The target was a cyanobacterial beta-lactamase hydrolase-like protein phosphatase-like domain-containing protein.

Target sequence: MDNTIALSPEFTIAGQITPEQLKTAKQEGYQAVLNLRVPGEQGFLDDEENQAKNAGLNYVNIPVSPSSISEVAPEVIQQLETLPKPVLVHCGSALRAGVMVLAYRGTREGKSAEELFNEARNAGFTVLDSKPPMKQFVEDYIANYRS

Starting minibinder sequence: MEKSIEEILEEFENEFLSKKGEDNSEVKKIVEKVLSRLKKFYPDKDKLDKLEEDIEEYIESKNPEIVKKIIKKNKGSPIYQAIRIILMIIDMWM

Here is the predicted structure of the unmutated complex.
């Protein structure tokens, strides 16, 4: 799938998935879509849920914003755990998707945040180094989980 | 007419989310507006002016060391969590 980054065999991150991409996602092996965009956000596709269901995909939307991210992160983590894999995790630009997948993996894999960031860079998710507040969220989430 | 810090940040966030893709001058105007509204919770004009300067420098340069400076200087502030949320909104903008 074009304009995606496979962070692991189970989780591929993306910005906004097009209707064309949704039509073929099941054939490419994807089982679910987790949409982290806020309804009403610029570029939010109101018909995406119907399009995903018509393509045979499980669909969940959990709105993630900077003001809500700490509060809703446990719900996002639970969906990443329970949705059928592989999952397409998307937002507007992949930033929120990458943050949440790395936070999830940090709670499961026993890797340091630095190891997870290195693996993400090697997979092609490099933008987090230029986004220190979002990077700090991942670090803090993993540290608080382990305390 | 009295809005909480949380309500002010939600308005700020909604404004950014609806306008994503606009230039740095628009972002700076919105930041100035939000900090002006936070003044009643943190009425230290010199510190707020310095915070605004630092945030605008981050918007222009995209230098992550400026964010570290902002966090270090403002840890313990009554509006520290608001500052973190503002910085994350800017991250999503850029």
């Amino acid at each position: 799938m074009d304009n995606t980054i496979a962070l692991s065999p189970e989780f591929t991150i993306a910005g906004q998935i097009t209707p064309e991409q949704l039509k073929t996602a099941k054939q490419e092996g994807y089982q679910a879509v987790l949409n982290l965009r806020v309804p009403g956000e610029q570029g939010f596709l109101d018909d995406e849920e119907n399009q995903a269901k018509n393509a045979g995909l499980n669909y969940v939307n959990i709105p993630v914003s900077p003001s809500s991210i700490s509060e809703v992160a446990p719900e996002v983590i639970q969906q990443l755990e329970t949705l059928p894999k592989p999952v397409l995790v998307h937002c507007g630009s992949a930033l929120r998707a990458g943050v949440m997948v790395l936070a999830y993996r940090g709670t499961r894999e026993g890797k340091s945040a630095e190891e997870l960031f290195n693996e993400a860079r090697n997979a092609g998710f490099t933008v987090l180094d230029s986004k220190p507040p979002m990077k700090q969220f991942v670090e803090d989430y993993i540290a608080n989980y382990r305390s | 007419m009295e809005k909480s810090i949380e309500e002010i940040l939600e308005e700020f966030e909604n404004e950014f989310l609806s306008k994503k893709g606009e230039d740095n001058s628009e972002v700076k105007k919105i930041v100035e507006k939000v900090l002006s509204r936070l003044k009643k919770f943190y009425p230290d004009k010199d510190k707020l002016d310095k915070l605004e300067e630092d945030i605008e420098e981050y918007i222009e340069s995209k230098n992550p060391e400026i964010v570290k400076k902002i966090i270090k200087k403002n840890k313990g502030s009554p509006i520290y969590q608001a500052i973190r949320i503002i910085l994350m909104i800017i991250d999503m903008w850029m």

All structures and binding effects described here were predicted by computation, not measured.

Introducing Ser18Lys/Ile71Met into the binder greatly raised its predicted affinity. Ile71 had made no steady contact, whereas Met71 lay against target Pro132, Pro133 and Gln136, suggesting that the longer, flexible side chain reached an unused, largely nonpolar surface. Lys18, like the serine before it, only grazed target Gln42. Although binder Asp91 lost contact with target Pro133, and binder Met92 with target Met134, this mutant became the parent sequence.

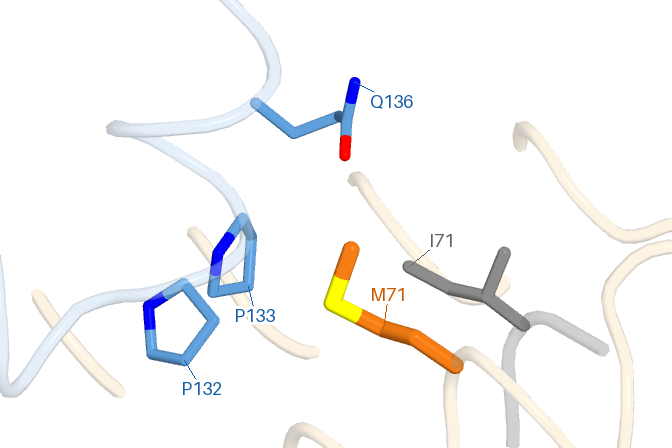
Ile71Met beside target Pro132, Pro133 and Gln136, with the old side chain in gray, the new one in orange and target residues in blue. The close-ups each come from a single predicted structure, whose polar contacts are dashed; only those that persist from model to model count as bonds in the text.

The Arg84Phe/Leu87Ile/Met88Arg mutant was predicted to bind far worse than the parent sequence. No reliable complex was obtained, so only the original contacts could be read. Binder Arg84 had formed a salt bridge with target Asp140, Leu87 had touched target Pro133, and Met88 had rested on target Pro66, Pro133 and Met134. Removing an ion pair while placing a charge on that hydrophobic patch was a plausible cause.

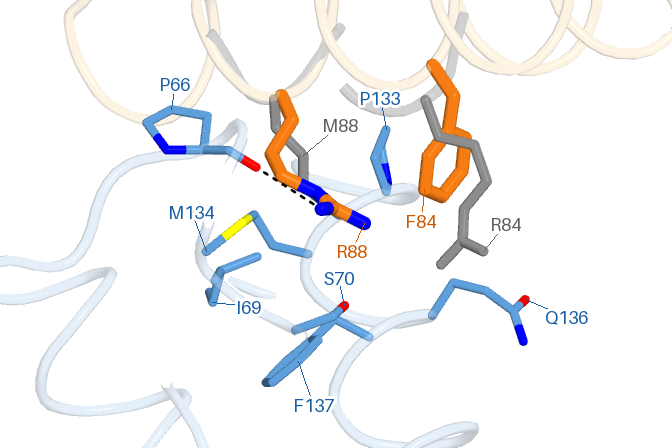
Met88Arg and Arg84Phe with target residues including Pro66, Pro133, Met134 and Phe137.

Relative to the parent sequence, Arg84Tyr/Met88Lys strongly disfavored complex formation in the model. Tyr84 traded the salt bridge for backbone hydrogen bonds to target Pro133 and Phe137. Lys88 kept target Pro133 and Met134 but lost Pro66, and binder Met71 left both target Pro132 and Pro133. The new hydrogen bonds apparently did not offset the lost packing and a charge in nonpolar surroundings.

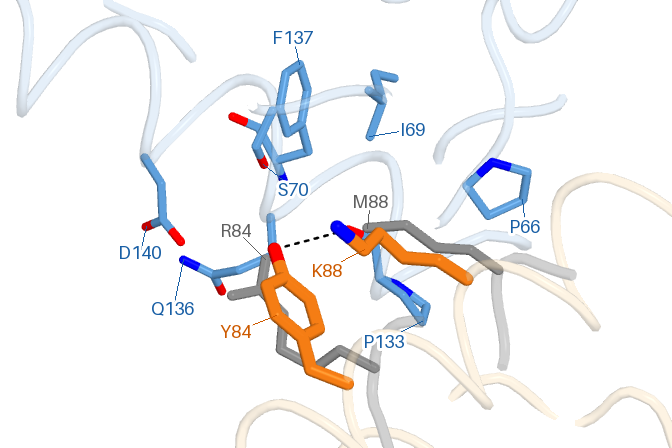
Met88Lys and Arg84Tyr with target residues including Pro66, Pro133, Phe137 and Asp140.

Lys47Leu/Ile89Thr/Met92Ile gave an improvement in predicted binding and became the parent sequence. Ile92 retained the methionine's contacts with target Pro66 and Arg96 and recovered Met134, so a compact, branched side chain may have fitted this site better. Thr89 only brushed target Pro66, against which the isoleucine had packed, and binder position 47 had no steady contact before or after.

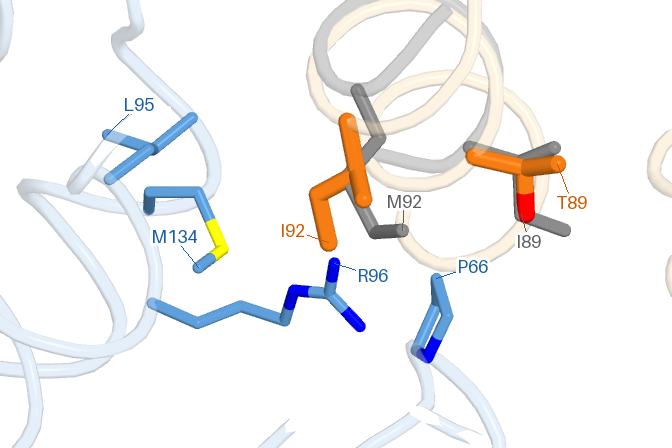
Met92Ile and Ile89Thr with target Pro66, Leu95, Arg96 and Met134.

Computed binding strength for Met71Arg/Ile85Leu/Leu87Tyr was far lower than for the parent sequence. Arg71 touched target Gln136 and formed a salt bridge with Asp140, but gave up the methionine's contacts with Pro132 and Pro133. Leu85 still met target Pro66 and Ser67, and Tyr87 still met Pro133. Covering the proline pair may therefore have been worth more than an extra ion pair.

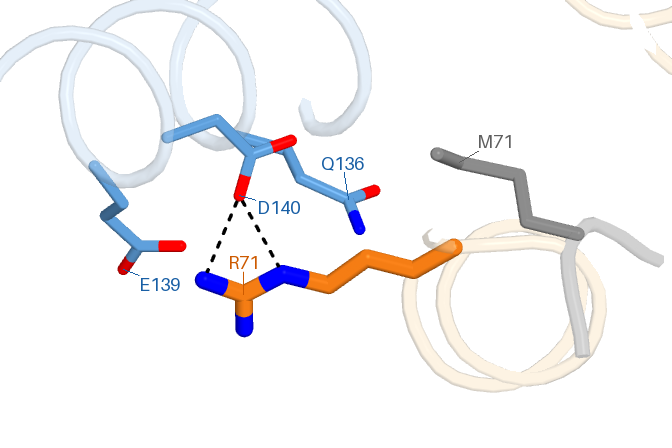
Met71Arg with target Gln136, Glu139 and Asp140, the old binder superimposed on the new pose.

When Glu11Asp/Asn24Lys/Lys75Arg was modeled, binding appeared essentially unaffected, and the parent sequence was retained. None of the original residues had steadily touched the target, and of their replacements only Arg75 came near it, grazing target Gln136.

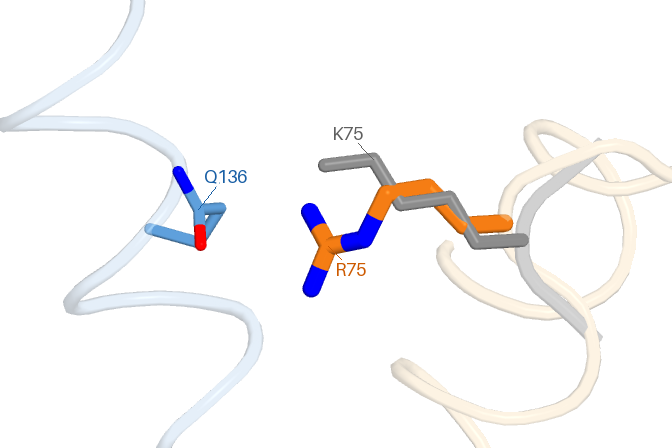
Lys75Arg beside target Gln136.

Introducing Lys62Gly/Ser77Thr/Asp91Ala left the predicted affinity about the same, and the mutations were not carried forward. The two loop positions, 62 and 77, made no steady contact. Ala91 kept the aspartate's packing against target Lys131 and added a backbone hydrogen bond to it, suggesting that the carboxylate was dispensable. Elsewhere, binder Leu17 gained target Val38 and binder Met88 gained target Phe137, while binder Glu13 lost its hydrogen bond to target Ser65.

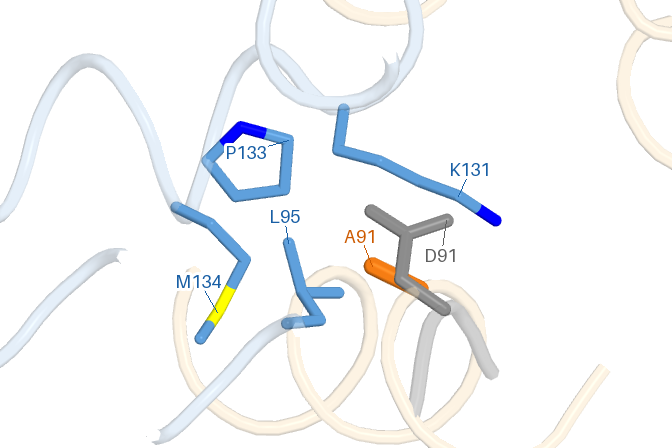
Asp91Ala with target Leu95, Lys131, Pro133 and Met134.

The Glu13Arg/Tyr58Trp/Ile92Leu mutant was expected to bind much worse, and it adopted a different pose. Binder Glu13 had hydrogen-bonded to target Ser65 and to the side chain and backbone of Ser67, whereas Arg13 only lay against Pro39. Leu92 sat on target Val38 and Glu41 instead of Pro66, Arg96 and Met134, and the marginal contact at binder position 58 moved from target Ser130 and Lys131 to Ser67. Arginine cannot accept hydrogen bonds as a carboxylate does, which may have released an anchor for the original orientation.

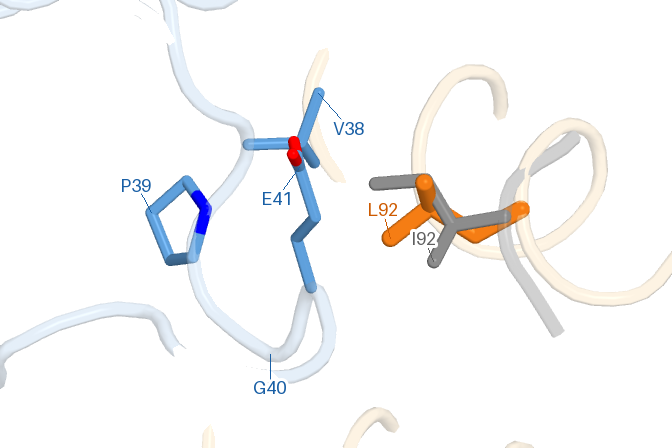
Ile92Leu with target Val38, Pro39, Gly40 and Glu41, the old binder superimposed on the new pose.

Compared with the parent sequence, Glu13Ala/Ile85Leu/Asp91Trp was predicted to disfavor the complex strongly. The model found no dependable binding mode. Alanine could not supply the glutamate's hydrogen bonds to the target serines, and tryptophan may have been too bulky beside target Lys131, where alanine had been tolerated. The effect of replacing Ile85, which had lain on target Pro66 and Ser67, could not be separated from these.

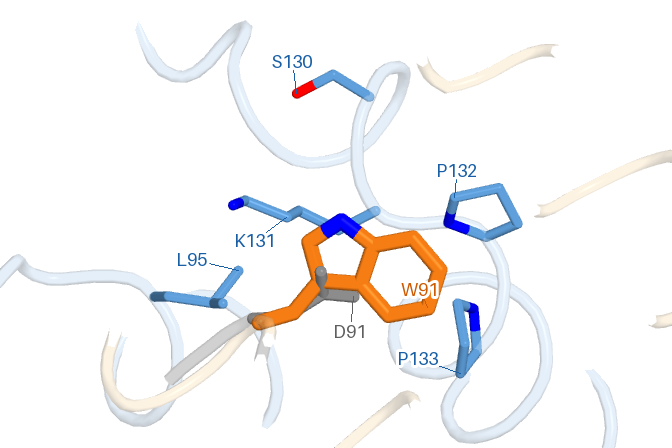
Asp91Trp with target Leu95, Ser130, Lys131, Pro132 and Pro133.

Glu32Arg/Lys69Glu produced no appreciable shift in predicted binding and was not retained. Both charge reversals fell at helical binder positions without steady target contacts before or after.

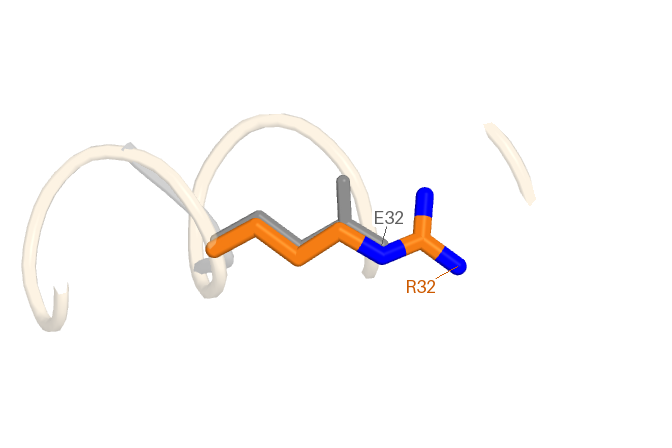
Glu32Arg, with no target residue close enough to be drawn.

Predicted binding strength for Ile85Tyr/Met88Ile/Ile92Glu fell far below that of the parent sequence. Tyr85 and Ile88 kept the same target partners as their predecessors, but Glu92 abandoned target Pro66, Arg96 and Met134 for a salt bridge with Lys131. The pose shifted, and binder Glu13 lost its hydrogen bonds to target Ser65 and the Ser67 backbone. The new ion pair seemed a poor substitute for nonpolar packing.

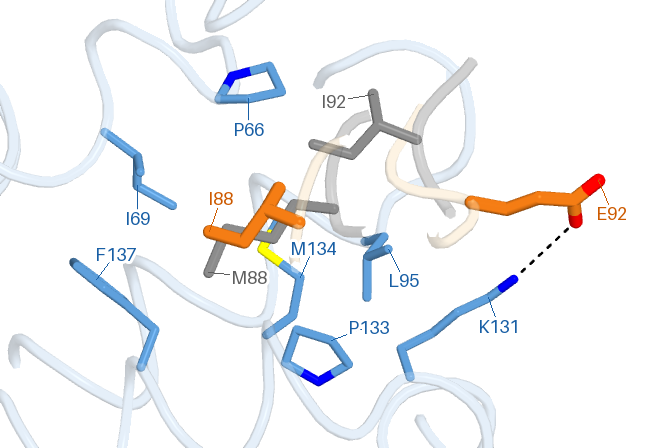
Met88Ile and Ile92Glu with target residues including Pro66, Lys131, Pro133 and Met134.

Val67Ile/Arg84Gln/Ile92Tyr was modeled next and appeared to impair binding severely. Ile67 covered target Pro132 and Pro133 as the valine had, but neutral Gln84 lost the salt bridge and scarcely reached target Asp140. Tyr92 packed against and hydrogen-bonded to target Arg96 while losing Pro66 and Met134, perhaps because its ring did not fit the space that isoleucine had filled.

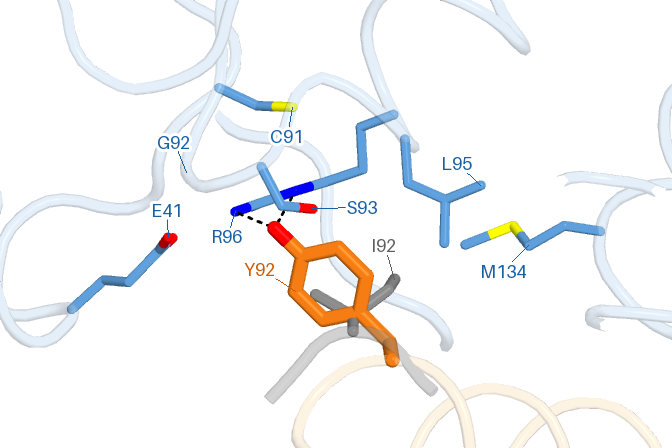
Ile92Tyr with target residues including Glu41, Leu95, Arg96 and Met134.

Introducing Glu10Arg/Glu13Tyr/Arg84Glu lowered the predicted affinity. Tyr13 gave up the serine hydrogen bonds, though it packed against target Val38, Ser65 and Pro66 and hydrogen-bonded to Glu41. Arg10 lost a marginal contact with target Ser67, and Glu84, now of the same charge as target Asp140, made no steady contact. The decline was milder than in earlier mutants at binder positions 13 or 84, possibly because the tyrosine's contacts partly compensated.

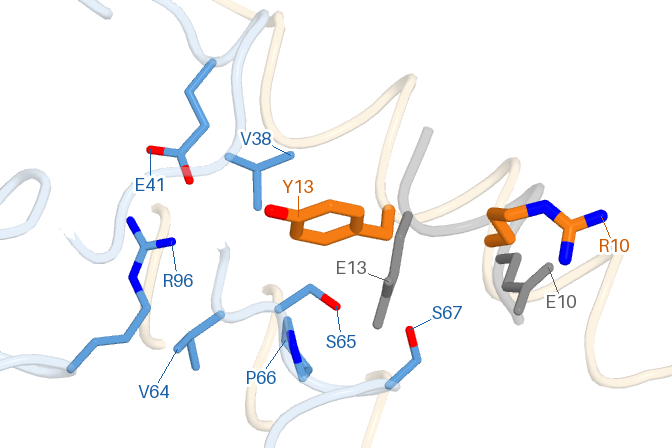
Glu13Tyr and Glu10Arg with target residues including Val38, Glu41, Ser65, Pro66 and Ser67.

The Ile85Met/Met88Asp mutant bound far worse in the prediction. Met85 preserved the contacts with target Pro66 and Ser67, but the short Asp88 reached only Met134, losing Pro66 and Pro133. Large declines had now accompanied both positive and negative residues at binder position 88, consistent with a site that needed hydrophobic bulk.

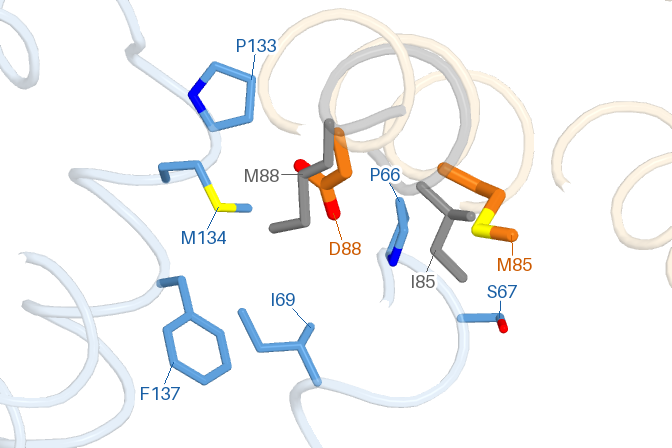
Met88Asp and Ile85Met with target residues including Pro66, Ser67, Pro133 and Met134.

Relative to the parent sequence, Lys19Leu/Tyr58Ile/Pro64Arg disfavored the modeled complex. Arg64 touched target Ser130 as the proline had, but brought a positive charge close to target Lys131, where repulsion was likely. Ile58 lost the tyrosine's faint contacts with those two residues, and binder position 19 still only skimmed target Gln42.

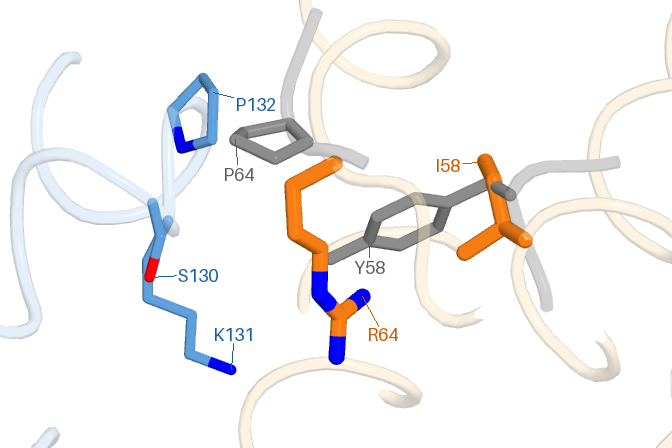
Pro64Arg and Tyr58Ile with target Ser130, Lys131 and Pro132.

Lys20Gly/Ile90Leu/Asp91Ala brought an improvement in computed binding and became the parent sequence. Ala91 again added a backbone hydrogen bond to target Lys131, with the same gains at target Val38 and Phe137 and the same loss at Ser65. Because those changes had earlier come with no benefit, Ala91 could not be credited alone. Gly20 newly grazed target Gln42 and binder position 90 remained out of steady contact, so the contacts did not explain the gain.

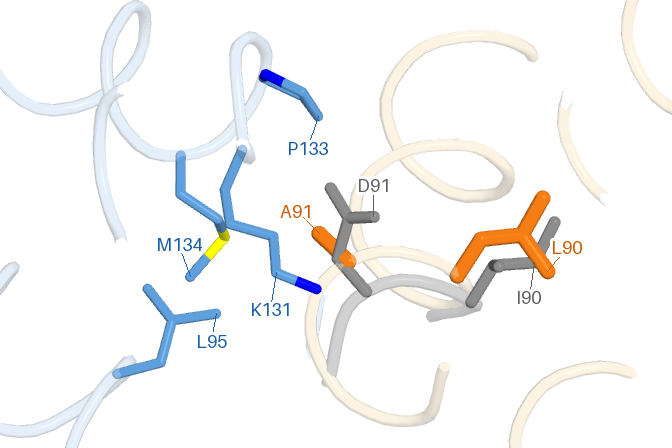
Asp91Ala and Ile90Leu with target Leu95, Lys131, Pro133 and Met134.

Predicted binding strength for Ile85His/Thr89Leu was lower than for the parent sequence. His85 kept target Pro66 and Ser67, and Leu89 packed on Pro66, which the threonine had only brushed. Binder Glu13 regained its hydrogen bond to target Ser65 but lost Pro66, and binder Ala91 lost its backbone hydrogen bond to target Lys131. The contacts gave no clear cause, although isoleucine's shape may have suited the proline surface better.

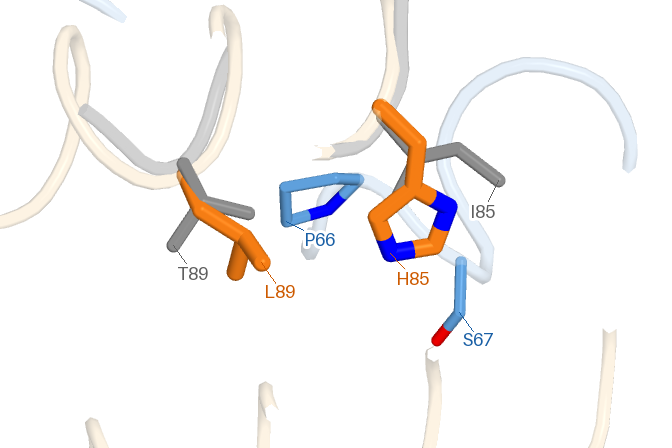
Ile85His and Thr89Leu with target Pro66 and Ser67.

When Leu17Ile/Leu48Phe/Lys68Glu was modeled, binding appeared about unchanged, and the parent sequence was kept. Ile17 retained target Val38 and Glu41 and added Gly40, but lost the backbone hydrogen bond to Gln42, which binder Lys18 now engaged instead. Glu68 touched target Pro132 as the lysine had, suggesting little dependence on charge there, and binder position 48 stayed off the interface.

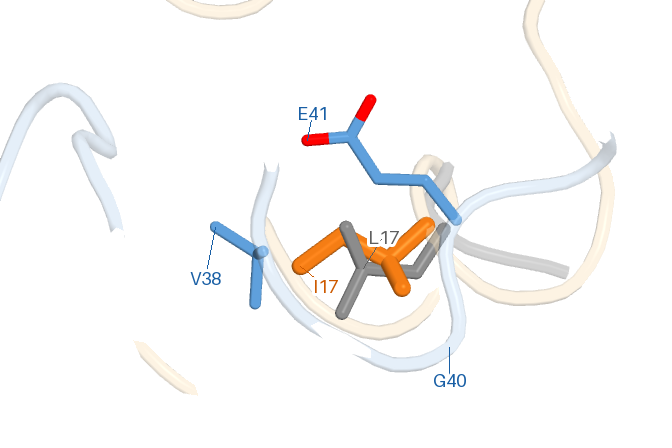
Leu17Ile with target Val38, Gly40 and Glu41.

The best design carried Ser18Lys/Lys20Gly/Lys47Leu/Ile71Met/Ile89Thr/Ile90Leu/Asp91Ala/Met92Ile. It was predicted to bind far better than the starting minibinder, and its interface was modeled with confidence.

Final sequence: MEKSIEEILEEFENEFLKKGGEDNSEVKKIVEKVLSRLKKFYPDKDLLDKLEEDIEEYIESKNPEIVKKIMKKNKGSPIYQAIRIILMTLAIWM

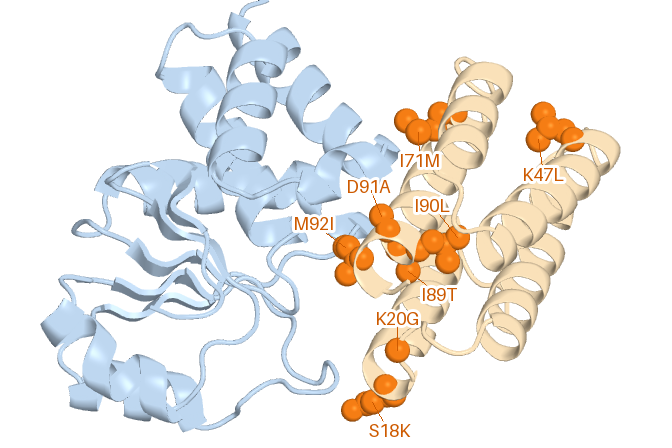
The final complex, with the target in pale blue, the binder in pale orange and side chains that differ from the start as orange spheres.

Because mutations were always made in combination, preferences at single positions were inferred. The predictions favored nonpolar coverage of target Pro66, Pro132, Pro133 and Met134. This came from a long, flexible Met88 spanning Pro66, Pro133 and Met134, a compact Ile92 against Pro66, Arg96 and Met134, and Met71, Val67 and Leu87 around the Pro132–Pro133 pair. Binder Ile85 covered target Pro66 and Ser67. Shape seemed to matter as well as hydrophobicity, since every mutant that replaced Ile85, Met88 or Ile92 had weaker predicted binding, even when the replacement was nonpolar.

Around this core, the predictions favored an acidic hydrogen-bond acceptor at binder position 13 for target Ser67 and an arginine at binder position 84 for target Asp140. They accommodated a small residue at binder position 91 beside target Lys131, and leucine or isoleucine at binder position 17 against target Val38 and Glu41. They argued against charged residues at binder positions 71, 88 and 92, even where a new salt bridge formed, against bulky aromatics at 91 and 92, and against a positive charge at 64, next to target Lys131.